Reading a designed interface on a DUF4440 domain, one mutation at a time

The target is a DUF4440 domain-containing protein from Thermosporothrix; the family's name simply marks it as a domain of unknown function. The binder is a minibinder of 94 residues, built mostly of helices. Structures and binding effects here are all computed, and no experiment has tested any of them.

Target sequence: MENVATIDEQAIRSLYQQLIDAWNNGDGQAYGAVFTEDASYVDVTGTNTQGRHAISASHQHMFQTFLKGSQLVATITSIRFLRPDVALLHVLGNTLLPGQTELAPDRATMETAIAVKEQGKWLFAALQNTRIMQMPPRQ
Starting binder sequence: MSVADRLQELIDELVELGNSDATEEEMEKFAKKAKKFLDKNKKEVEDSKFRSLMKWAIAGSARHTKNAMIKFYDKAEAKEAKEIVVAIKQIVFV

In silico complex, binder last:
């Protein structure tokens, strides 16, 4: 037995895979294409990049510089439908740099994303990335 | 002085240069100093625990630090100066 939520869940997982593929190909335009035109992207520094075009351009620059040759390794840990056409995701992420075969704890992130269905197509309207950090000793 | 303390001093200097009317000569001099430091301490600065410490150390100023690095990168003409910004970003932001 299948239901509509399973089909929409598969579409959202496919959308996130497109994001991963764009990252792994170093393709900023393909990366931005998974977002709505007016999407907000908040990175681990708290910087909000507003709009699909700006998200594409900023990621293209990163893929040409300090993320060059990197691979995004990500696991969707939850998908919760707030409405039939609005979903909340959490994604556990990490980045492999060129020549590395094991994930490093300092690169671990928890990502929150909002996906919306517009005219039958799922896109990310918002994404916020949070670095998973250990608190140091207070002294 | 620990390697982490020294890298923090370099990051602070990078931020000051990024936010100032730094000359190309000043930015190249910084890049040489920073490159020598990173090369000398390569194994330590590549260690995951060290990188976690640095990411924690700059967490409260991360957006300010990132913006200053962008300014430094954009105004530096020398490839070596741009590359040092990329190397430091990889340690503390990736």
């Amino acid at each position: 037995m299948e239901n509509v939520a399973t089909i929409d869940e598969q579409a959202i997982r496919s959308l996130y895979q497109q994001l991963i593929d764009a990252w792994n190909n170093g393709d900023g335009q393909a990366y931005g294409a998974v977002f709505t035109e007016d999407a907000s992207y908040v990175d681990v520094t708290g910087t909000n990049t507003q709009g699909r075009h700006a998200i594409s351009a900023s990621h293209q620059h990163m893929f040409q510089t300090f993320l060059k040759g990197s691979q995004l390794v990500a696991t969707i840990t939850s998908i919760r439908f707030l409405r039939p056409d609005v979903a909340l995701l959490h994604v556990l992420g990490n980045t492999l740099l060129p020549g590395q075969t094991e994930l490093a704890p300092d690169r671990a992130t928890m990502e929150t994303a909002i996906a919306v269905k517009e005219q039958g197509k799922w896109l990310f309207a918002a994404l916020q990335n949070t670095r998973i950090m250990q608190m140091p000793p207070r002294q | 002085m620990s390697v982490a303390d020294r890298l923090q001093e370099l990051i602070d200097e990078l931020v000051e240069l990024g936010n100032s009317d730094a000359t190309e000569e000043e930015m190249e001099k910084f890049a040489k100093k920073a490159k020598k430091f990173l090369d000398k301490n390569k194994k330590e600065v590549e260690d995951s625990k060290f990188r976690s410490l640095m990411k924690w150390a700059i967490a409260g100023s991360a957006r300010h630090t990132k913006n200053a690095m962008i300014k430094f990168y954009d105004k530096a003409e020398a490839k070596e100066a741009k590359e040092i910004v990329v190397a430091i970003k990889q340690i503390v932001f990736v």

The site on the target mixes several kinds of surface. Asp106 supplies negative charge, with Arg107 and Arg131 as positive neighbours. Met133, Gln134, Met135 and Pro136 form a largely nonpolar strip. Elsewhere, Met62, Phe66, Leu67 and Leu97 offer greasy surface, while Asp43, Thr45, Gly46 and Thr47 make a more polar edge. Each step below changes the parent sequence, meaning the best design so far.

The first step is p.Ala59Tyr, on the binder's helix 3. Ala59 makes only slight contact with the target's Met133. The mutation is predicted to be very harmful, and the parent sequence stays. The model does not settle on a placement for Tyr59, so there are no new contacts to read. A likely reason is bulk: a large ring replaces a very small side chain close to the target.

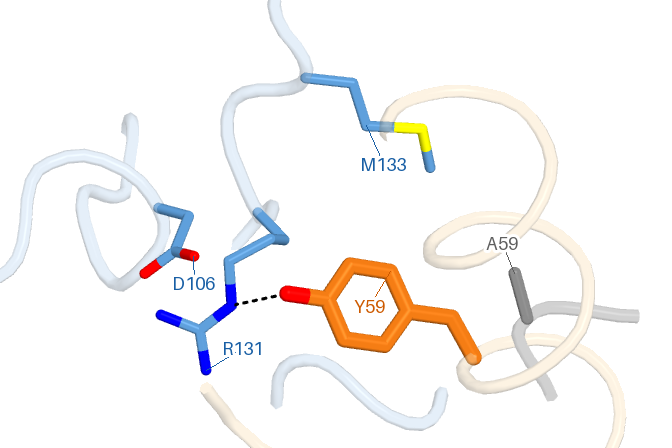
Close-up of p.Ala59Tyr, with the old side chain in gray, the new one in orange and the target's Asp106, Arg131 and Met133 in blue. Dashes in these pictures mark polar contacts in a single prediction; some don't hold up in repeat predictions, and the text doesn't count them.

Next comes p.Lys55Ile, also on helix 3. Lys55 forms a salt bridge with the target's Asp106, hydrogen-bonds to that residue's backbone, and lies against Arg131 despite their like charges. Predicted affinity falls sharply, so lysine is kept. The pose of Ile55 is too uncertain to interpret. Isoleucine carries no charge, so it probably cannot replace the attraction to Asp106.

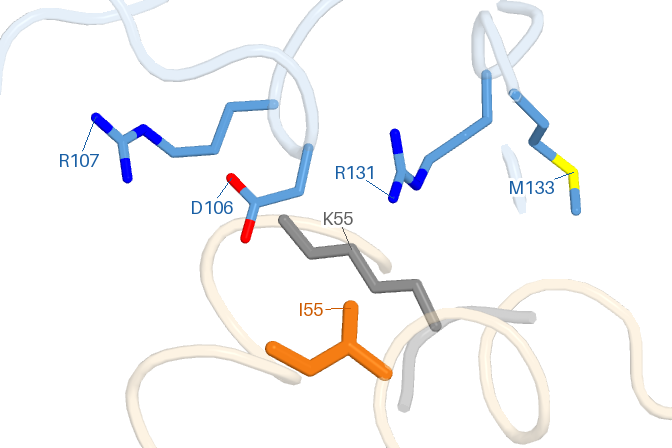
Close-up of p.Lys55Ile beside the target's Asp106, Arg107, Arg131 and Met133.

The third step is p.Trp56Tyr. Trp56, on helix 3, covers the target's Met133, Gln134, Met135 and Pro136. The modelled interface deteriorates badly, and the parent sequence does not change. No reliable contacts emerge for Tyr56. Tyrosine is aromatic too, but smaller and more polar, which plausibly suits this nonpolar strip less well.

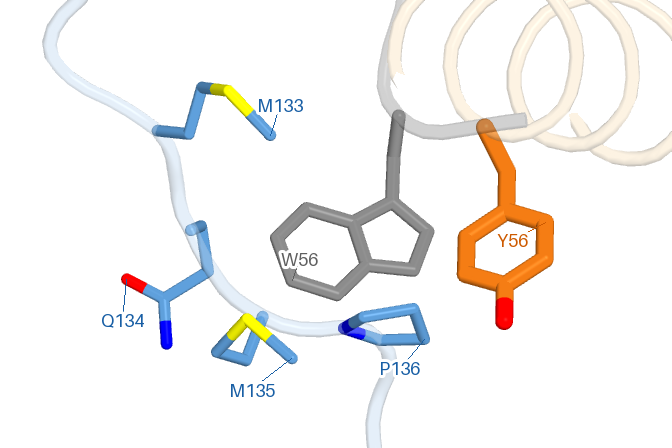
Close-up of p.Trp56Tyr beside the target's Met133, Gln134, Met135 and Pro136.

On helix 5, Val86 rests against the target's Thr65 and Phe66, and the mutation is p.Val86Thr. It is predicted to diminish binding by a wide margin, so valine remains. Thr86 has no dependable modelled position. The two side chains are close in size, so the added polarity beside Phe66 is the likelier problem.

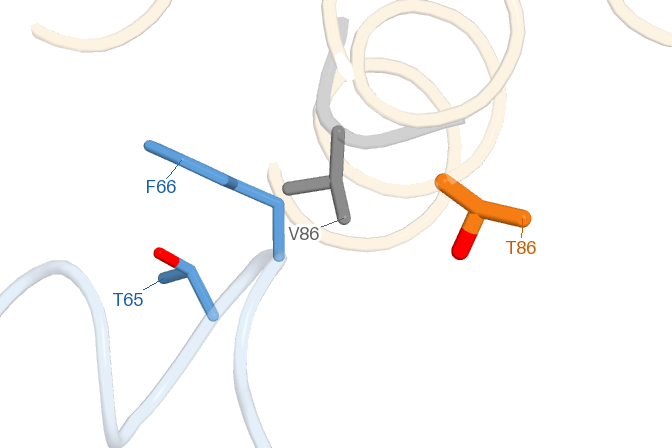
Close-up of p.Val86Thr, the variant laid onto the earlier design's pose, with the target's Thr65 and Phe66.

Three mutations then arrive together: p.Trp56Val, p.Tyr73Ser and p.Phe93Asp. Trp56 covers the strip from Met133 to Pro136, Tyr73 on helix 4 touches the target's His61, and Phe93 on helix 5 packs against Thr45 while its backbone hydrogen-bonds to Arg131. The set is predicted to be severely harmful and is not carried forward. None of the three new residues is placed with confidence. Much nonpolar and aromatic surface disappears at once, which may explain the drop, but the shares cannot be separated.

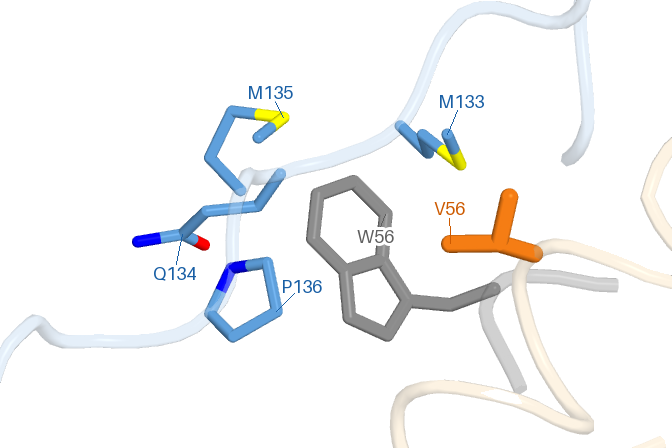
Close-up of p.Trp56Val beside the target's Met133, Gln134, Met135 and Pro136.

Another trio follows: p.Lys55Trp, p.Gln90Tyr and p.Phe93Asp. Lys55 has its charged partnership with Asp106. Gln90, on helix 5, hydrogen-bonds to the backbone of the target's Phe66 and packs on Leu97, while Phe93 holds its place by Thr45 and Arg131. The modelled interaction becomes far weaker, and the parent sequence stands. Again the model gives no trustworthy contacts for the new side chains. Loss of the lysine's charge may contribute, though the step cannot isolate it.

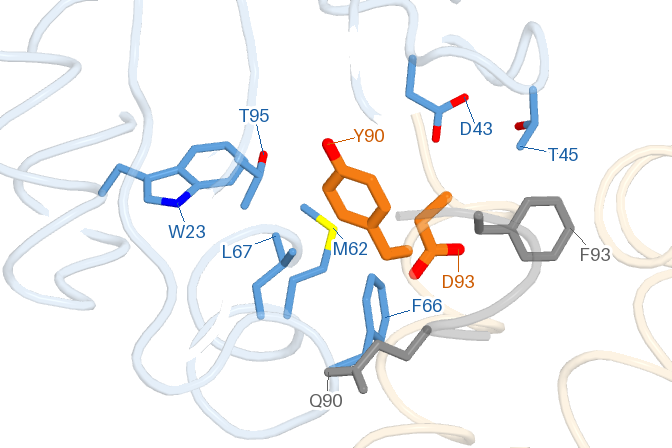
Close-up of p.Phe93Asp and p.Gln90Tyr, the variant laid onto the earlier design's pose, near the target's Thr45, Phe66 and Leu67.

The seventh step, p.Arg63Gly, is on helix 4, where Arg63 lightly brushes the target's Thr45, Gly46 and Thr47. Predicted affinity drops heavily, and arginine stays. Gly63 still grazes Thr45 and Thr47. Elsewhere, the backbone of Val94 gains a hydrogen bond to Arg131, and Val86 loses its packing on Thr65. These small shifts do not account for so large a fall; glycine's flexibility within a helix is one possible cause.

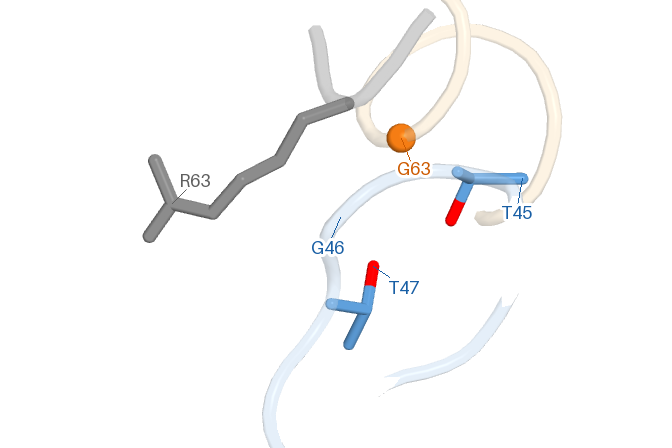
Close-up of p.Arg63Gly beside the target's Thr45, Gly46 and Thr47.

Then comes p.Arg51Thr on helix 3. Arg51 packs against the target's Asp106 and forms a salt bridge with it, close to the like-charged Arg107. The mutation is predicted to be highly detrimental, so the parent sequence is retained. Where Thr51 would sit is unclear. Threonine is shorter and uncharged, so the lost attraction to Asp106 is a sensible explanation.

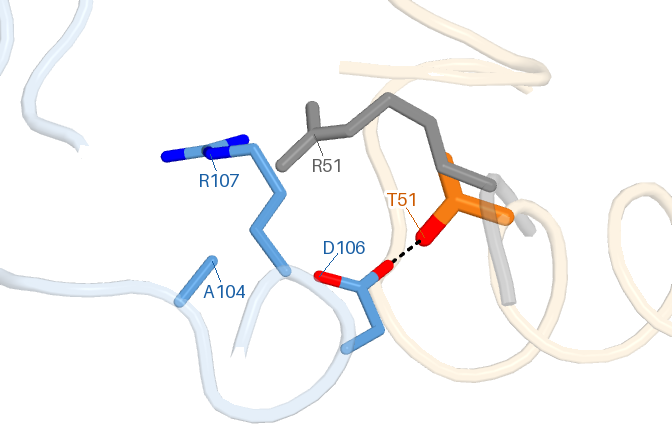
Close-up of p.Arg51Thr beside the target's Ala104, Asp106 and Arg107.

At the binder's C-terminal end, Val94 packs on the target's Phe66 and Leu67, and p.Val94Tyr replaces it. The modelled interface worsens greatly, and valine is kept. Tyr94 finds no well-defined position. The likely difficulty is size, since tyrosine is much larger than valine.

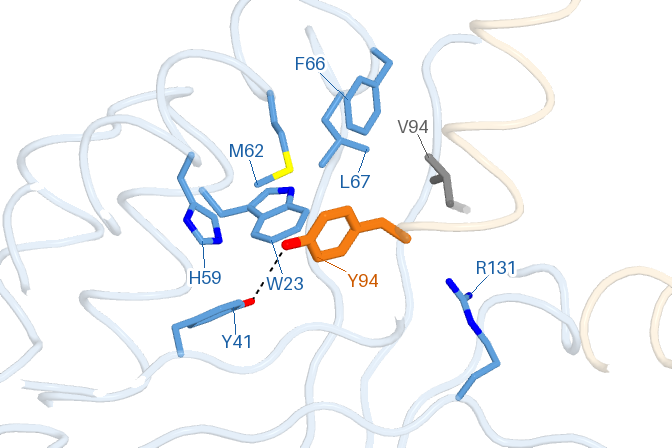
Close-up of p.Val94Tyr near the target's Phe66, Leu67 and Arg131.

The tenth step combines p.Ser48Tyr, p.Trp56Val and p.Phe93Trp. Ser48, on helix 3, hydrogen-bonds to both the side chain and the backbone of the target's Asp106; Trp56 covers the methionine-rich strip; Phe93 packs on Thr45. Binding is predicted to suffer very badly, and the set is dropped. No new contact can be read with confidence. Valine covers much less surface than Trp56, a possible factor, but the step cannot say which change matters most.

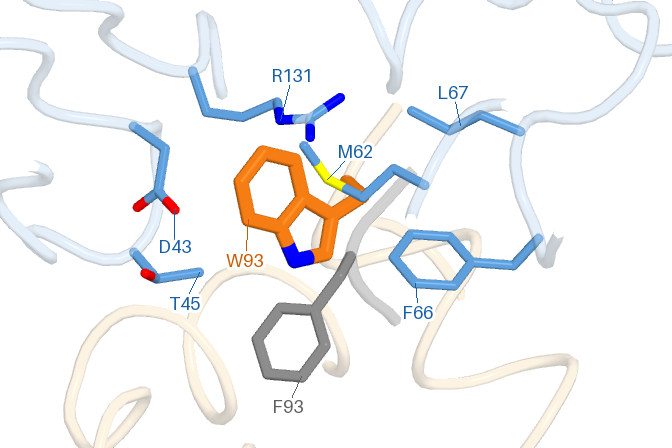
Close-up of p.Phe93Trp near the target's Asp43, Thr45, Phe66 and Arg131.

Next, p.Tyr73Ser, p.Phe93Lys and p.Val94Gln are made together. The old residues touch His61, Thr45 and the Phe66–Leu67 pair respectively, and the backbone of Phe93 also bonds to Arg131. Predicted affinity collapses, leaving the parent sequence in place. The new side chains lack a settled arrangement. All three mutations swap nonpolar or aromatic surface for more polar groups, a plausible shared cause.

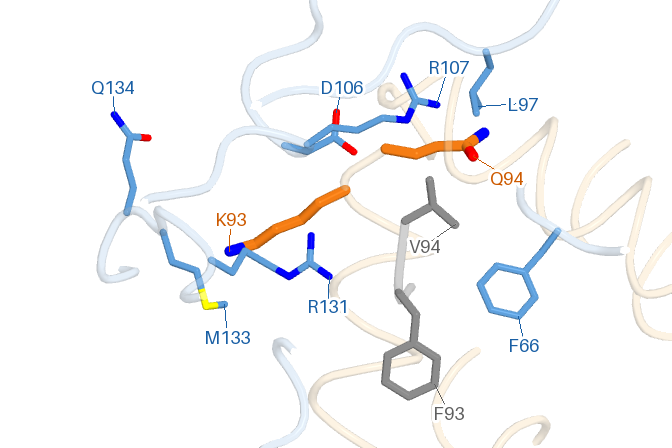
Close-up of p.Val94Gln and p.Phe93Lys, the variant laid onto the earlier design's pose, near the target's Phe66, Leu97, Arg107 and Arg131.

The mutation p.Ala57Arg is on helix 3, where Ala57 has no steady contact with the target. It is predicted to be helpful, and Arg57 joins the parent sequence. Arg57 makes no steady contact either. The backbone of Val94 now hydrogen-bonds to the target's Arg131, but the same bond appears with the harmful p.Arg63Gly, so it cannot be the whole explanation. The contacts leave the gain largely unexplained.

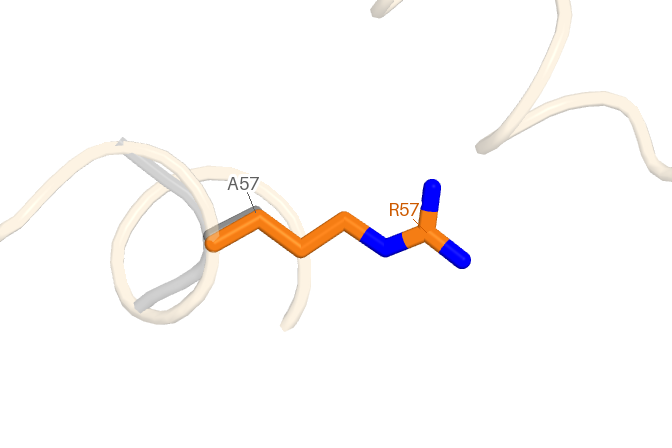
Close-up of p.Ala57Arg, where no target residue is close enough to be drawn.

On that new parent, p.Thr65Ile, p.Tyr73His and p.Lys89Phe come as a set. The binder's Thr65 has no steady contact, Tyr73 packs on the target's His61 and Thr65, and Lys89 on helix 5 packs on Phe66. The modelled interaction gets stronger, and all three mutations are carried forward. His73 now lies against Thr65 and Phe66, and Phe89 against Met62 and Phe66. The binder's Ile70 and Val85 also reach Phe66, and Arg63 hydrogen-bonds to the backbone of Gly46, while Val94 leaves Phe66 and Leu67. An aromatic Phe89 plausibly suits the greasy patch better than lysine, but no single mutation can claim the gain.

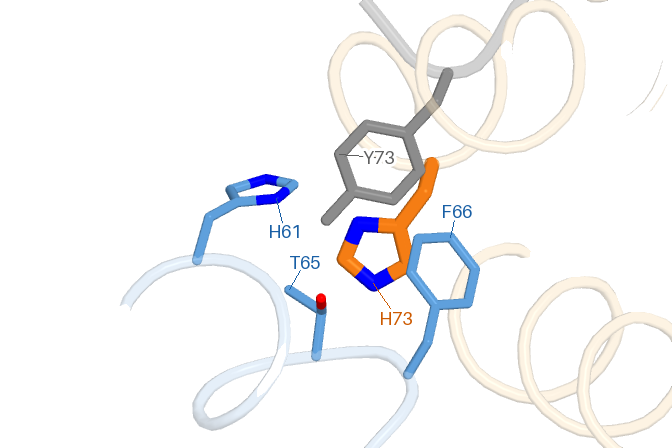
Close-up of p.Tyr73His beside the target's His61, Thr65 and Phe66.

The following step joins p.Gly60Pro, p.Arg63Pro and p.Ala78Ser. Gly60 and Ala78 are in loops without steady target contact; Arg63 hydrogen-bonds to the backbone of the target's Gly46. The set is predicted to be harmless, with binding about level, and the parent sequence is kept. Pro63 only grazes Thr45 and Thr47, and Lys55 now comes near the like-charged Arg107. The lost hydrogen bond seems to cost little here, though opposing effects could be hidden within the set.

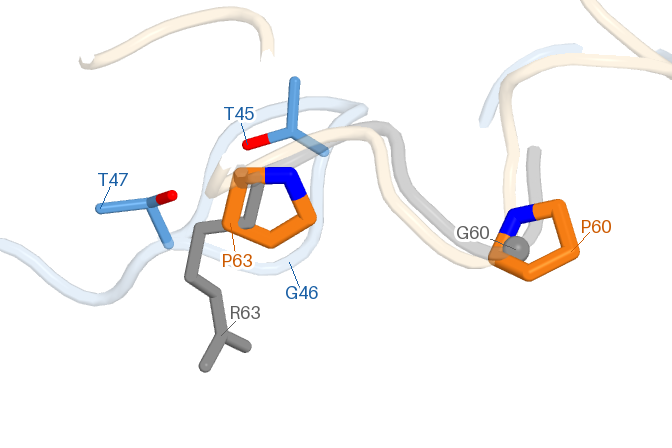
Close-up of p.Arg63Pro and p.Gly60Pro near the target's Thr45, Gly46 and Thr47.

Now p.Arg51Phe, p.Lys55Arg and p.Val94Met appear together. Arg51 and Lys55 both pair with the target's Asp106, while Val94 packs on Thr95 and Leu97 and bonds through its backbone to Arg131. The combination is predicted to be strongly harmful and is rejected. Phe51 packs on Asp106 and Arg107, Arg55 shifts to Met133, and Met94 touches Leu67, Thr95 and Leu97, its backbone now bonding to Arg107. Ser48 loses both hydrogen bonds to Asp106. The weakened polar network around Asp106 is a reasonable suspect, but no one mutation can be blamed.

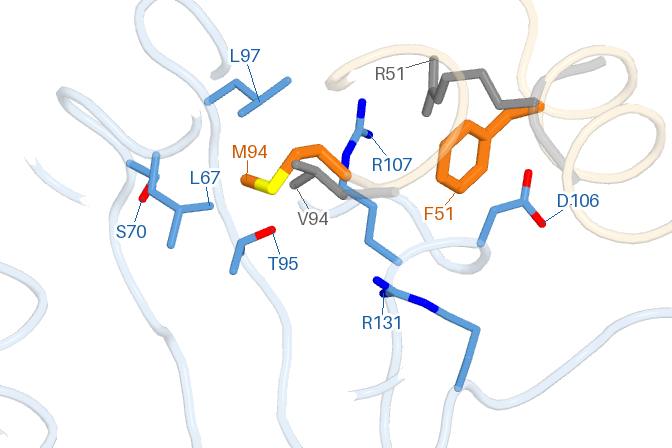
Close-up of p.Val94Met and p.Arg51Phe near the target's Leu97, Asp106, Arg107 and Arg131.

On helix 4, Met69 barely reaches the target's Phe66, and the mutation is p.Met69Ile. The predicted effect is neutral, and methionine stays. Ile69 does pack on Phe66, and Arg63 packs on Thr47, but Val85 loses its contact with Phe66. One nonpolar contact probably offsets another.

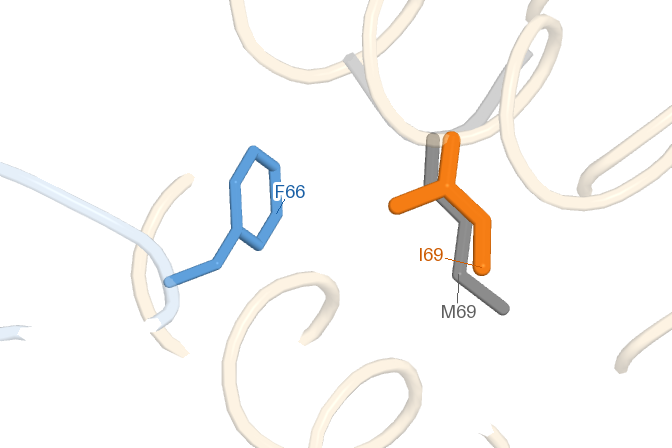
Close-up of p.Met69Ile beside the target's Phe66.

Position 55 is tested again with p.Lys55Leu, removing the salt bridge and hydrogen bond to Asp106. Binding is predicted to be clearly poorer, and lysine remains. Leu55 packs on Arg107, Arg131 and Met133, and the backbones of Ile91 and Val92 gain hydrogen bonds to Arg107. Against that, Ser48 loses its hydrogen bonds to Asp106, and Arg51 packs on Arg107 instead of Asp106. The new contacts apparently do not make up for the missing positive charge.

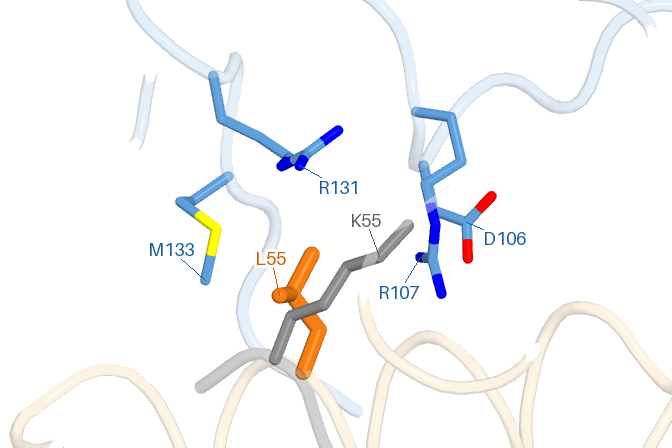
Close-up of p.Lys55Leu beside the target's Asp106, Arg107, Arg131 and Met133.

The next mutation is p.Lys66His on helix 4, where Lys66 forms a salt bridge with the target's Asp43. The modelled binding hardly moves, so the parent sequence is unchanged. His66 packs on Thr45 instead, Arg63 gains a hydrogen bond to Thr47, and Ala62 loses its packing on Thr45. These exchanges may balance, which suggests that the Asp43 salt bridge is not essential.

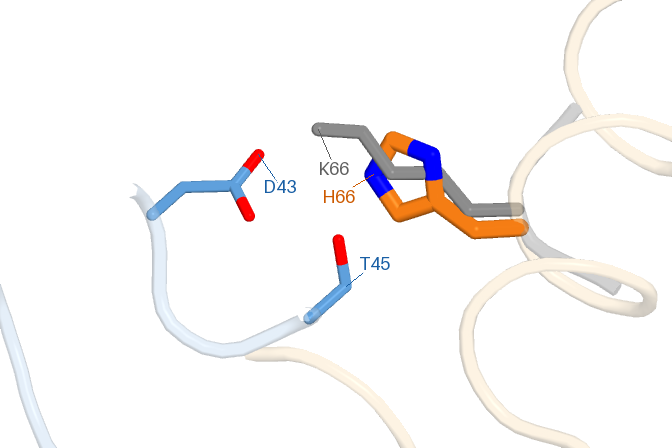
Close-up of p.Lys66His beside the target's Asp43 and Thr45.

A further trio is p.Arg51Tyr, p.His73Leu and p.Phe89Leu. Arg51 pairs with Asp106, His73 packs on Thr65 and Phe66, and Phe89 packs on Met62 and Phe66. Predicted affinity falls plainly, and the parent sequence is retained. Tyr51 still packs on Asp106, Leu73 keeps only Thr65, and Leu89 keeps only Phe66. Ile70 gains His61, and Gln90 and Val94 gain Phe66, but Ser48 loses its hydrogen bond to the Asp106 backbone and Val85 leaves Phe66. Losing the arginine's charge may matter, although the three effects remain entangled.

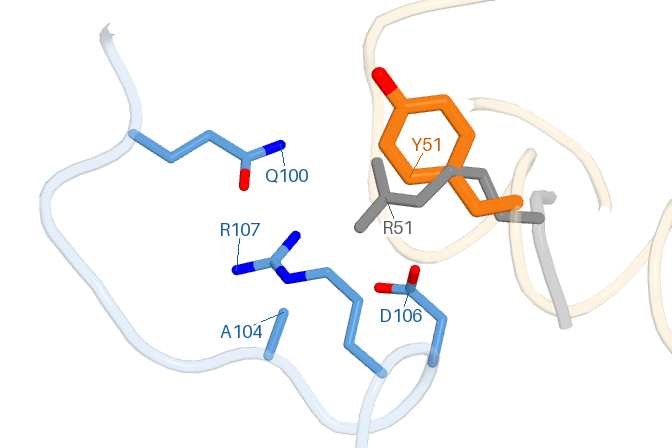
Close-up of p.Arg51Tyr beside the target's Gln100, Ala104, Asp106 and Arg107.

The overall best design is therefore the starting sequence with p.Ala57Arg, p.Thr65Ile, p.Tyr73His and p.Lys89Phe. Its predicted binding is far better than the start's.

Final binder sequence: MSVADRLQELIDELVELGNSDATEEEMEKFAKKAKKFLDKNKKEVEDSKFRSLMKWRIAGSARHIKNAMIKFHDKAEAKEAKEIVVAIFQIVFV

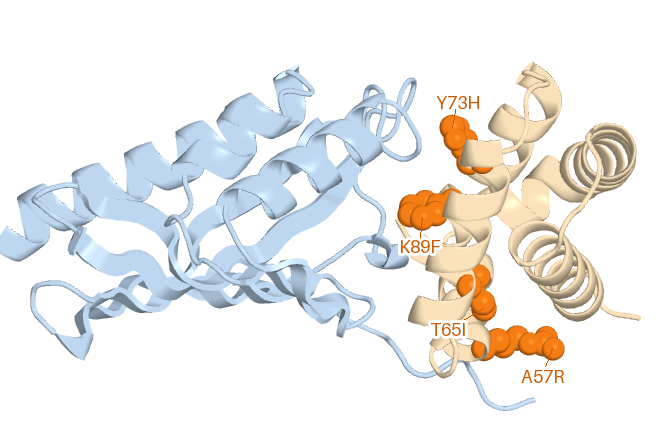
The whole final complex, with the target in pale blue, the binder in pale orange and the side chains that differ from the start as orange spheres.

The predictions favor a binder that answers Asp106 with positive charge and hydrogen bonds. Lys55 is the better supported choice at its position, since isoleucine and leucine each weaken the modelled interface alone; arginine there is tested only in company. Arg51 also looks valuable: threonine alone is very harmful, and the sets carrying phenylalanine or tyrosine do worse. Ser48 completes this network, though its own replacement is never isolated.

Against the strip from Met133 to Pro136, the predictions favor the broad aromatic surface of Trp56; even tyrosine falls well short. Nearby, position 59 should stay small. Around Phe66, nonpolar side chains are preferred: Val86 over threonine, and probably Phe89, which arrives in a helpful set. His73 comes with that set too, so its own value is unsettled. Val94 is best left alone, as tyrosine is harmful there. Phe93 deserves caution, because every set that changes it fails, yet none tests it singly.

There is more freedom at Lys66 and Met69, where histidine and isoleucine respectively are tolerated. Position 63 is less clear: glycine is very harmful, but proline sits in a harmless set. Arg57 is a reminder that a helpful mutation need not touch the target. What to avoid, on these predictions, is giving up positive charge beside Asp106, shrinking Trp56, adding polarity at Val86, or forcing bulk into positions 59 and 94.